# Fitting a nanobody to the ribonuclease P protein

A glycine has no side chain to get in the way, so a binder can come right up against its backbone. One sits in a loop at this site on our target, the ribonuclease P protein component from Verrucomicrobiota.

Target sequence: MRFKRQMRMKSRSEFLRVRNEGKTFSGKFVVLGILADQEMIPKMKLGIILTRKIGNAVTRNRIRRRLRAIINCWGDSLDFSGYLVMIPRYMAPSATFQDLESDWKKLVHRAGIVTEDRLI

Starting nanobody: QLQLVESGGGLVQPGGSLRLSCEASGFQVKTNTIGWYRQAPGKQRELVAFIYGAGIIILADSVKGRFTISRDNAKNTVYLQMNSLRPEDTAIYYCAKAKYNLFRSDESKYDYWGKGTPVTVSS

In silico complex, binder last:
């Protein structure tokens, strides 16, 4: 699945809804928030919350780019309709891309939003 | 032979409580997503709650703070505790099993359904 601009969460109300109504899963480098919504268009909306604790603008943009790359690679392996919010933790800048991806993979499996063929 | 048998429904006054039970046979509740759905007359069936994984609980917004879902693996049973009941909670409540132990808010992913237990909230 290709991450398109239309799939980006844009409004504060959407982020608040996921925070207040959603379920969270915490990893070493990333926190994943999910909130199901079967009637959304597009089917999935994606958000990234980057605080100033993460680092300067260069660091935040690098992490954003990496998280979007992970989603672009893994989108077809997700079976989920709703909001998916990724919240890098303060340790995220120190992670390798592989560490970040491994952490993210564990979270989507633990959240149970992977496709059935990922269960083997 | 897979079966899901709901019990515990009945007539209750507003503000009251009921505990629904869903006893499973032919599979283990600890290895499958188990959900509660409800259908009021003339309405589409809607998700109430489900439990999956290592005991992860998802509740619909309309019941948060009033309902809870739990699982007793030794009895192979899932419970829906319904507190502070309102007339709009009146419905037939169905227990359902999804094929896999995954996040399953989509009704089409549930492949076995009980016959339902009626709940009426009225004065």
């Amino acid at each position: 699945m290709r991450f398109k601009r239309q799939m980006r969460m844009k409004s504060r109300s959407e982020f608040l809804r996921v925070r207040n109504e959603g379920k969270t899963f915490s990893g070493k480098f990333v926190v994943l928030g999910i909130l199901a919504d079967q009637e959304m268009i597009p089917k999935m909306k994606l958000g990234i919350i980057l605080t100033r604790k993460i680092g300067n603008a260069v660091t935040r943009n690098r992490i954003r780019r990496r998280l979007r790359a992970i989603i672009n690679c893994w989108g077809d392996s997700l079976d989920f309709s709703g909001y998916l919010v990724m919240i890098p933790r303060y340790m995220a800048p120190s992670a390798t891309f592989q560490d970040l991806e491994s952490d993210w993979k564990k979270l989507v499996h633990r959240a149970g939003i992977v496709t059935e063929d990922r269960l083997i | 032979q897979l079966q899901l048998v709901e019990s515990g429904g009945g007539l209750v006054q507003p503000g009251g409580s009921l505990r629904l039970s869903c006893e499973a046979s032919g599979f283990q509740v600890k290895t499958n997503t188990i959900g509660w759905y409800r259908q009021a007359p003339g309405k589409q069936r809607e998700l109430v709650a489900f439990i999956y994984g290592a005991g992860i609980i998802i509740l619909a917004d309309s019941v948060k703070g009033r309902f809870t879902i739990s699982r007793d693996n030794a009895k192979n049973t899932v419970y829906l505790q319904m507190n502070s009941l309102r007339p709009e909670d009146t419905a037939i409540y169905y227990c359902a099993k999804a094929k896999y132990n995954l996040f399953r808010s989509d009704e089409s992913k549930y492949d076995y359904w009980g016959k339902g237990t009626p709940v009426t909230v009225s004065s």

All structures and outcomes here were computed, with no experiment behind them. Each variant was built on and compared with the template, meaning the best design so far.

## The CDR3 loop

At the start, the binder's F103 made a backbone-to-backbone hydrogen bond with that target glycine, G112, and rested against target A36, F80 and I113.

After the nearby substitutions Y100R/R104S/S105R, the binder showed a large loss in predicted affinity. Y100 had lain against target E116 and L119, R104 had formed salt bridges with D79 and E116, and S105 had hydrogen-bonded to Q38. The variant could not be placed reliably. Losing a ring and the salt bridges was a plausible cost, but the blame could not be divided.

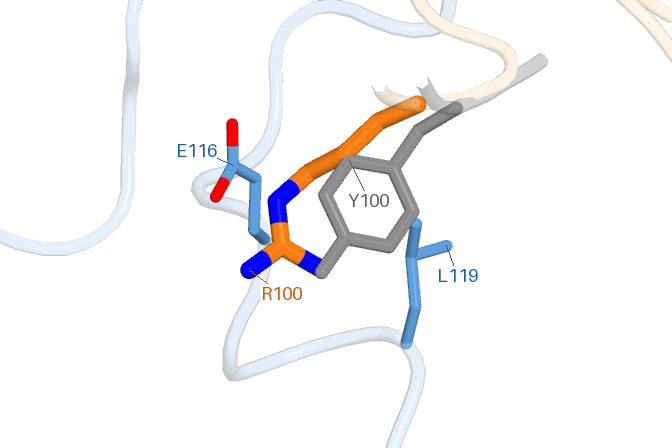
Y100R near target E116 and L119, overlaid on the template's pose, with the old side chain gray, the new one orange and target residues blue. Throughout, dashed lines are the polar contacts of just the one model drawn; the text goes by what most predictions agree on, which may be fewer bonds.

The predicted change in binding for L102T was a decrease. The leucine had spanned target G112, E116 and L119, and with threonine the binding position became uncertain. A shorter, more polar side chain probably covered that patch less well.

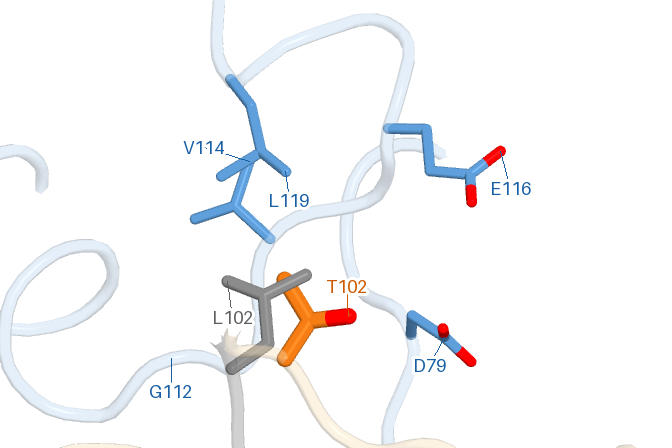
L102T among target D79, G112, V114, E116 and L119.

S105R alone, compared with the template, was predicted to enhance affinity. Serine's hydrogen bond to target Q38 gave way to arginine packing against the same residue, perhaps because the longer chain offered more surface. Elsewhere, binder I56 gained contact with target A111 as Y52 lost it, binder F103 left target I113, and binder D61 moved away from the like-charged target E21. S105R was carried forward.

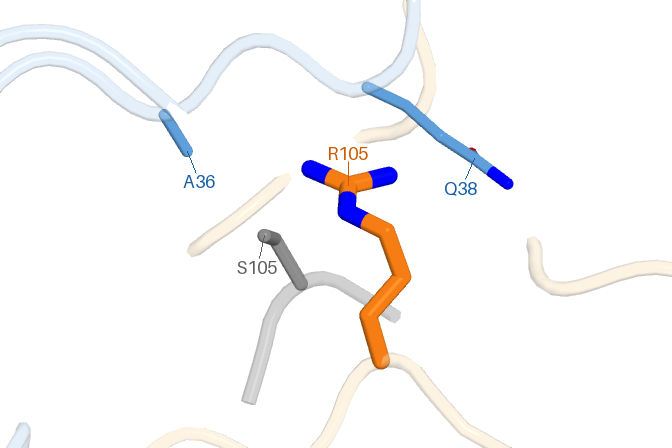
S105R beside target A36 and Q38.

## Contacts with target A36 and L119

Given T31S/I58S, binding was expected to be greatly diminished. T31, in CDR1, had made no lasting contact, whereas I58, in CDR2, had leaned on target A36. No dependable arrangement emerged for the variant.

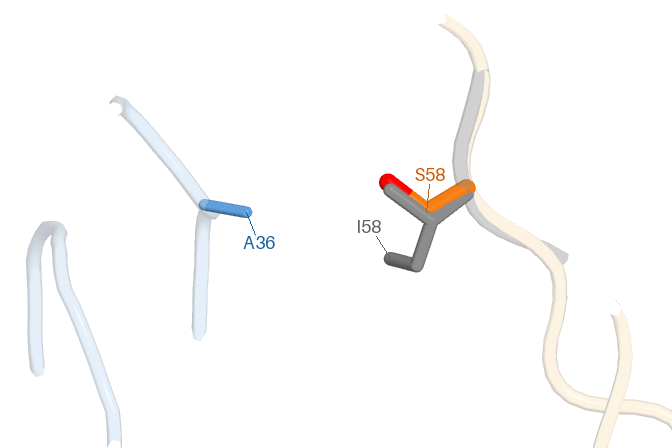
I58S near target A36, overlaid on the template's pose.

Evaluated by itself, I58S also gave a binder predicted to bind far more weakly, again without a settled position. T31S was therefore not needed for the loss. In this template, serine apparently could not replace isoleucine's nonpolar contact with target A36.

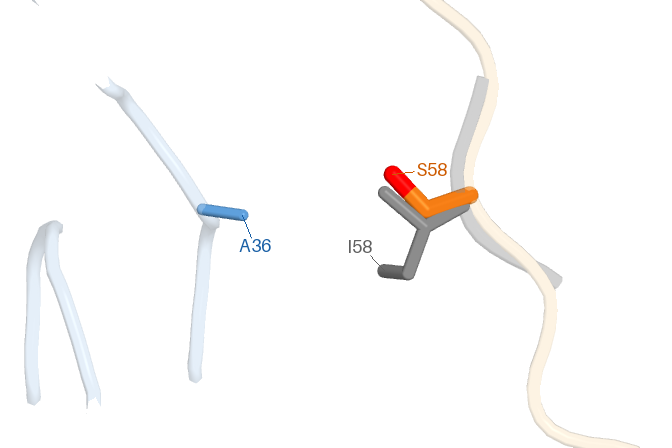
The single substitution I58S beside target A36, overlaid on the template's pose.

After Y100W, predicted affinity fell steeply. Tyrosine had fitted against target E116 and L119, while the tryptophan variant had no convincing placement. Being aromatic was evidently not enough; the ring's size or its hydroxyl may have mattered.

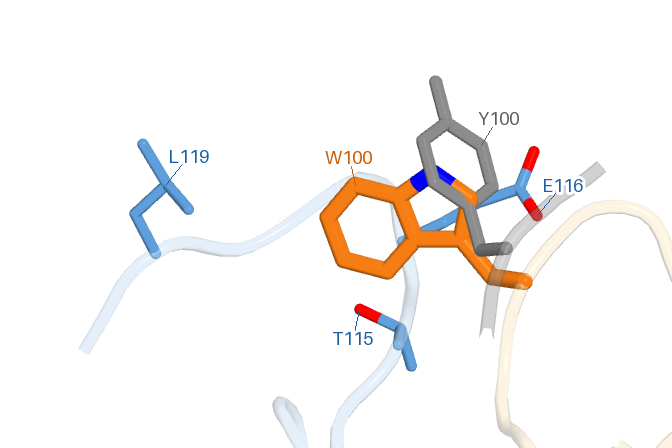
Y100W with target T115, E116 and L119.

## Where CDR2 and CDR3 meet the target

For K30S/Y52T, the computed change in binding was an increase. Position 30 made no steady contact before or after. Y52 had hydrogen-bonded to the backbone of target A111 and touched G112, whereas threonine only grazed A111.

The binder shifted, bringing its A54 onto target F25 and A111 and its I58 onto target D37, while its R105 left target Q38. Removing the bulky ring may have let CDR2 settle closer, though neither substitution was tested alone. Both joined the template.

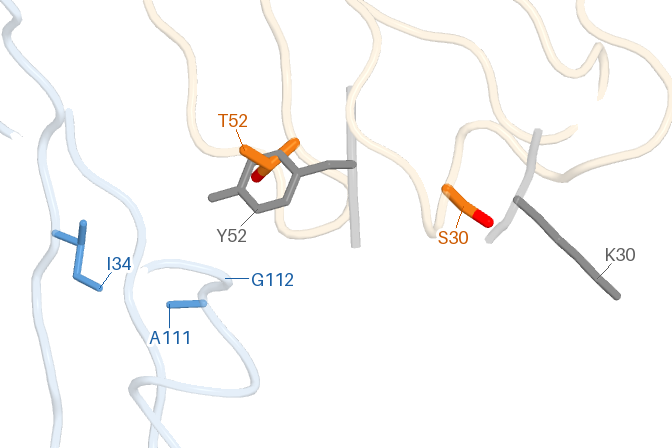
Y52T and K30S, with target I34, A111 and G112.

I58S/L102T/F103Y was predicted to reduce affinity relative to that template. Position 58 traded packing against target A36, D37 and Q38 for a hydrogen bond to Q38. T102 kept leucine's contacts with target G112 and L119 but missed E116, while Y103 kept phenylalanine's contacts and added target S81.

Binder R105 regained target Q38, but binder R104 lost its salt bridge to target E116. A looser hold on E116 could explain the decline, although the three effects were not separated.

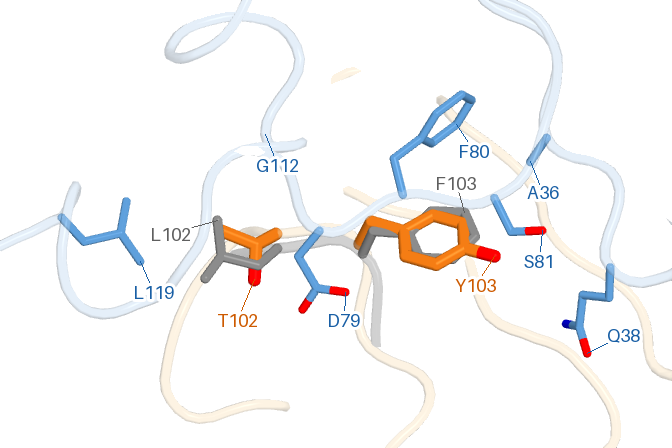
F103Y and L102T with target A36, Q38, D79, F80, S81, G112 and L119.

Given T52L/I58S/L59V, binding was expected to improve. Leucine at 52 reached target G112, where threonine had only brushed A111. S58 gave up target A36 and D37 but both packed against and hydrogen-bonded to Q38, and position 59 stayed at the fringe of Q38. In CDR3, L102, F103 and R105 gained contacts with target V114, S81 and Q38, respectively.

All three substitutions were kept, with no way to credit just one. I58S had been very costly in an earlier template, which suggests that its effect depended on its neighbors and the binder's position.

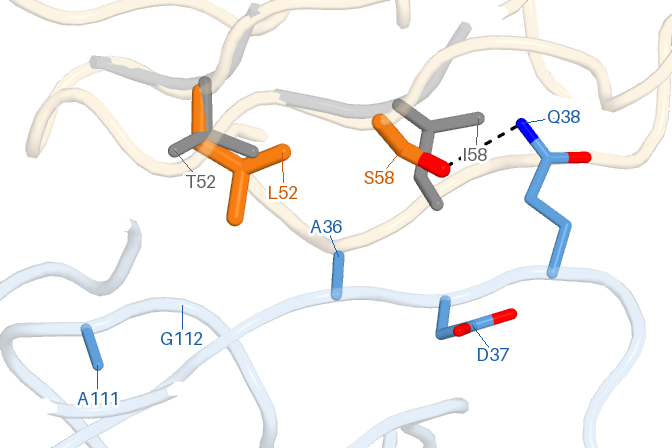
I58S and T52L with target A36, D37, Q38, A111 and G112.

## The surface around target F25 and A111

The L52D variant was predicted to bind far more weakly than the template. Leucine had covered target G112, and with aspartate no reliable complex formed in the prediction. A likely reason was the cost of burying a charge where the target offered no compensating partner.

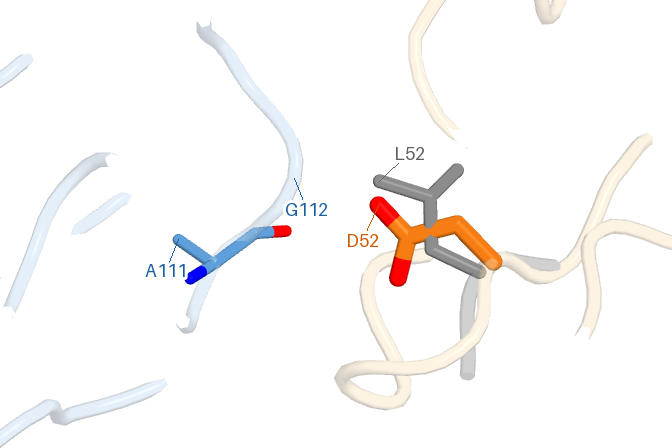
L52D near target A111 and G112, overlaid on the template's pose.

After I56D/S58D/N101S, the binder showed a large drop in modelled affinity. I56 had nestled among target F25, I34 and A111, and S58 had engaged Q38; neither aspartate held any contact. The binder sat differently, with position 101 skimming target S77 and D117 instead of G112. The new acids probably suited neither the nonpolar patch nor the nearby target D37 and E39.

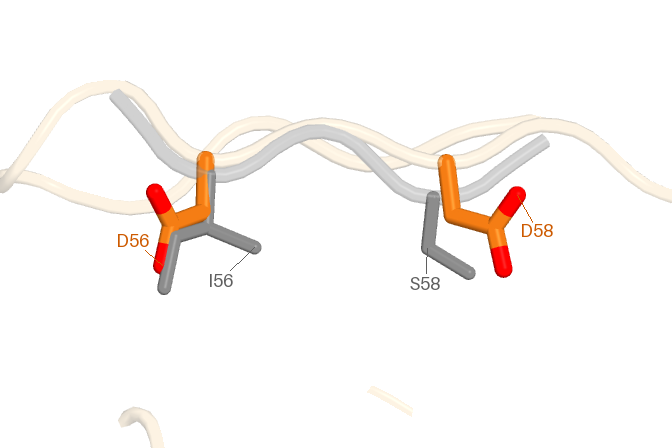
I56D and S58D, with the old binder overlaid on the new pose and no target residue close enough to draw.

I56T, compared with the template, was predicted to reduce affinity sharply. Isoleucine's fit against target F25, I34 and A111 gave way to an uncertain placement. Threonine is similarly branched but smaller and polar, so this patch seemed to need hydrophobic bulk.

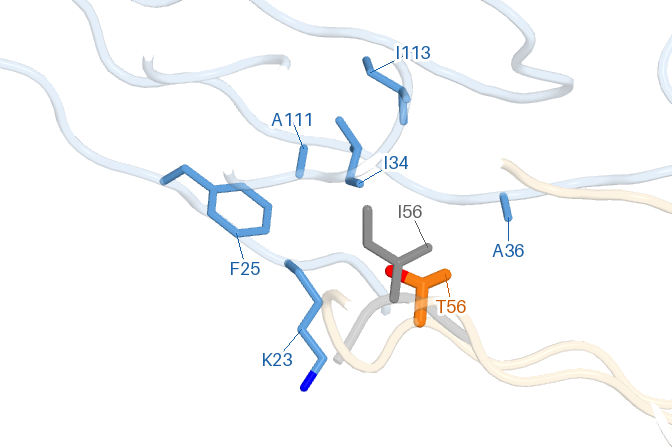
I56T among target K23, F25, I34, A36, A111 and I113.

## Along the target's glycine loop

The predicted change for I57T/S58R/L102Y was a large decrease in binding. I57 had only brushed target A36, S58 had bonded to Q38, and L102 had contacted G112, V114, E116 and L119. Larger residues at 58 and 102 might have crowded the interface, but without a trustworthy structure the contacts could not say.

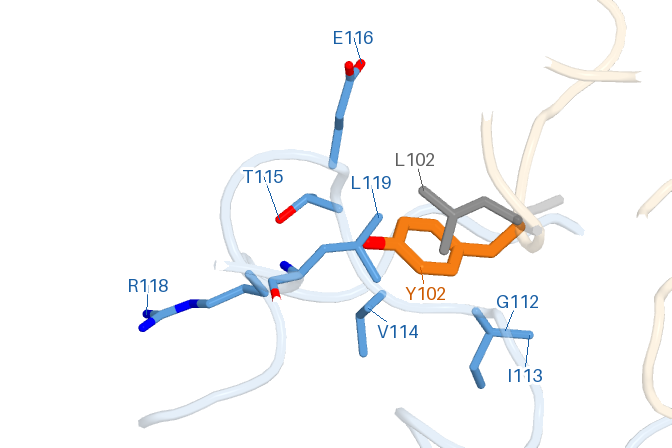
L102Y overlaid on the template's pose, near target residues including G112, V114, E116 and L119.

Given L52M/G55N/Y100I, much weaker binding was expected. L52 had rested on target G112, G55 had grazed K23, and Y100 had lain along E116 and L119. The variant's position was unresolved. The result agreed with the other replacements of Y100, though either CDR2 substitution could have contributed.

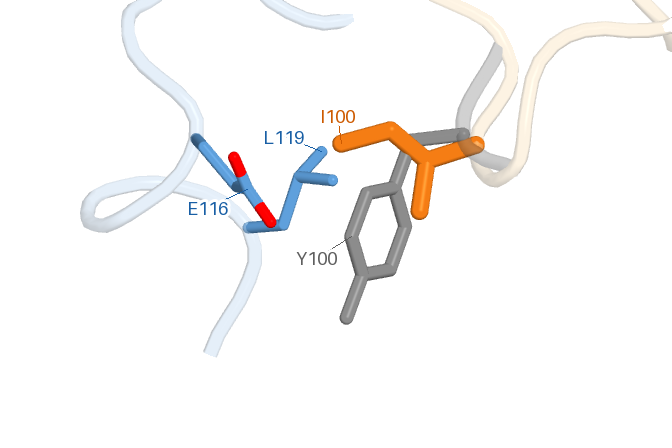
Y100I near target E116 and L119, overlaid on the template's pose.

On evaluation, L102F/F103P was predicted to bind far more weakly. F103 had touched target A36, F80 and S81 and bonded to G112, whereas P103 held no contact. The binder shifted, and F102 left leucine's patch for target A36, Q38, D79 and F80.

Despite some new contacts, binder L52 lost target G112, S58 lost its hydrogen bond to target Q38, and K64 lost a salt bridge to target D37. Proline lacks an amide hydrogen and restricts the backbone, so it may have disrupted the pairing with G112, though it was not tested alone.

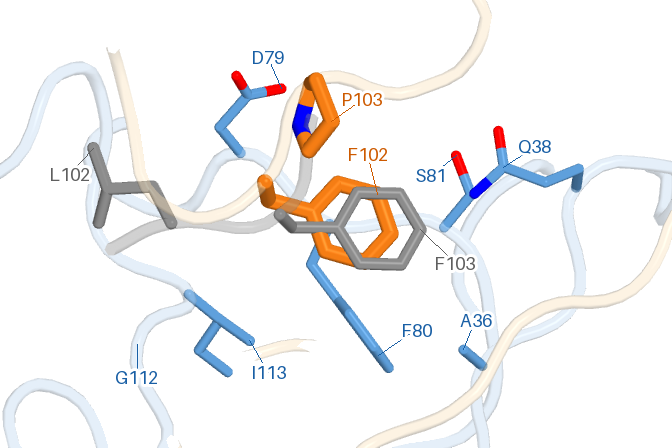
L102F and F103P with target A36, Q38, D79, F80, S81, G112 and I113.

## What this target wants

The best design overall carried K30S/Y52L/I58S/L59V/S105R and was predicted to bind far better than the start, with a confidently modelled interface.

Final nanobody: QLQLVESGGGLVQPGGSLRLSCEASGFQVSTNTIGWYRQAPGKQRELVAFILGAGIISVADSVKGRFTISRDNAKNTVYLQMNSLRPEDTAIYYCAKAKYNLFRRDESKYDYWGKGTPVTVSS

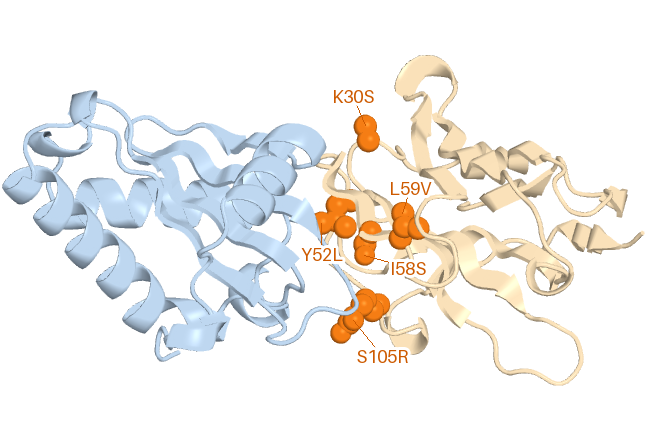
The whole final complex, with the target pale blue, the binder pale orange and side chains that differ from the start as orange spheres.

In CDR2, the predictions favored a nonpolar face: A54 and I56 against target F25 and A111, and leucine at 52 over G112. Position 58 depended on context, with isoleucine on target A36 preferred early and serine on Q38 favored only alongside other substitutions.

In CDR3, they favored tyrosine at 100 and leucine at 102 along target E116 and L119, with F103 against A36 and F80 and its backbone paired to G112. Arginine at 105 suited target Q38. Salt bridges completed the modelled interface, joining binder R104 to target D79 and E116, binder K109 to target E116, and binder K64 to target D37.

The predictions argued against aspartate at 52, threonine at 56 or 102, and tryptophan at 100. Less directly, since these came in combinations, they also discouraged acids at 56 and 58, removing R104, and proline at 103.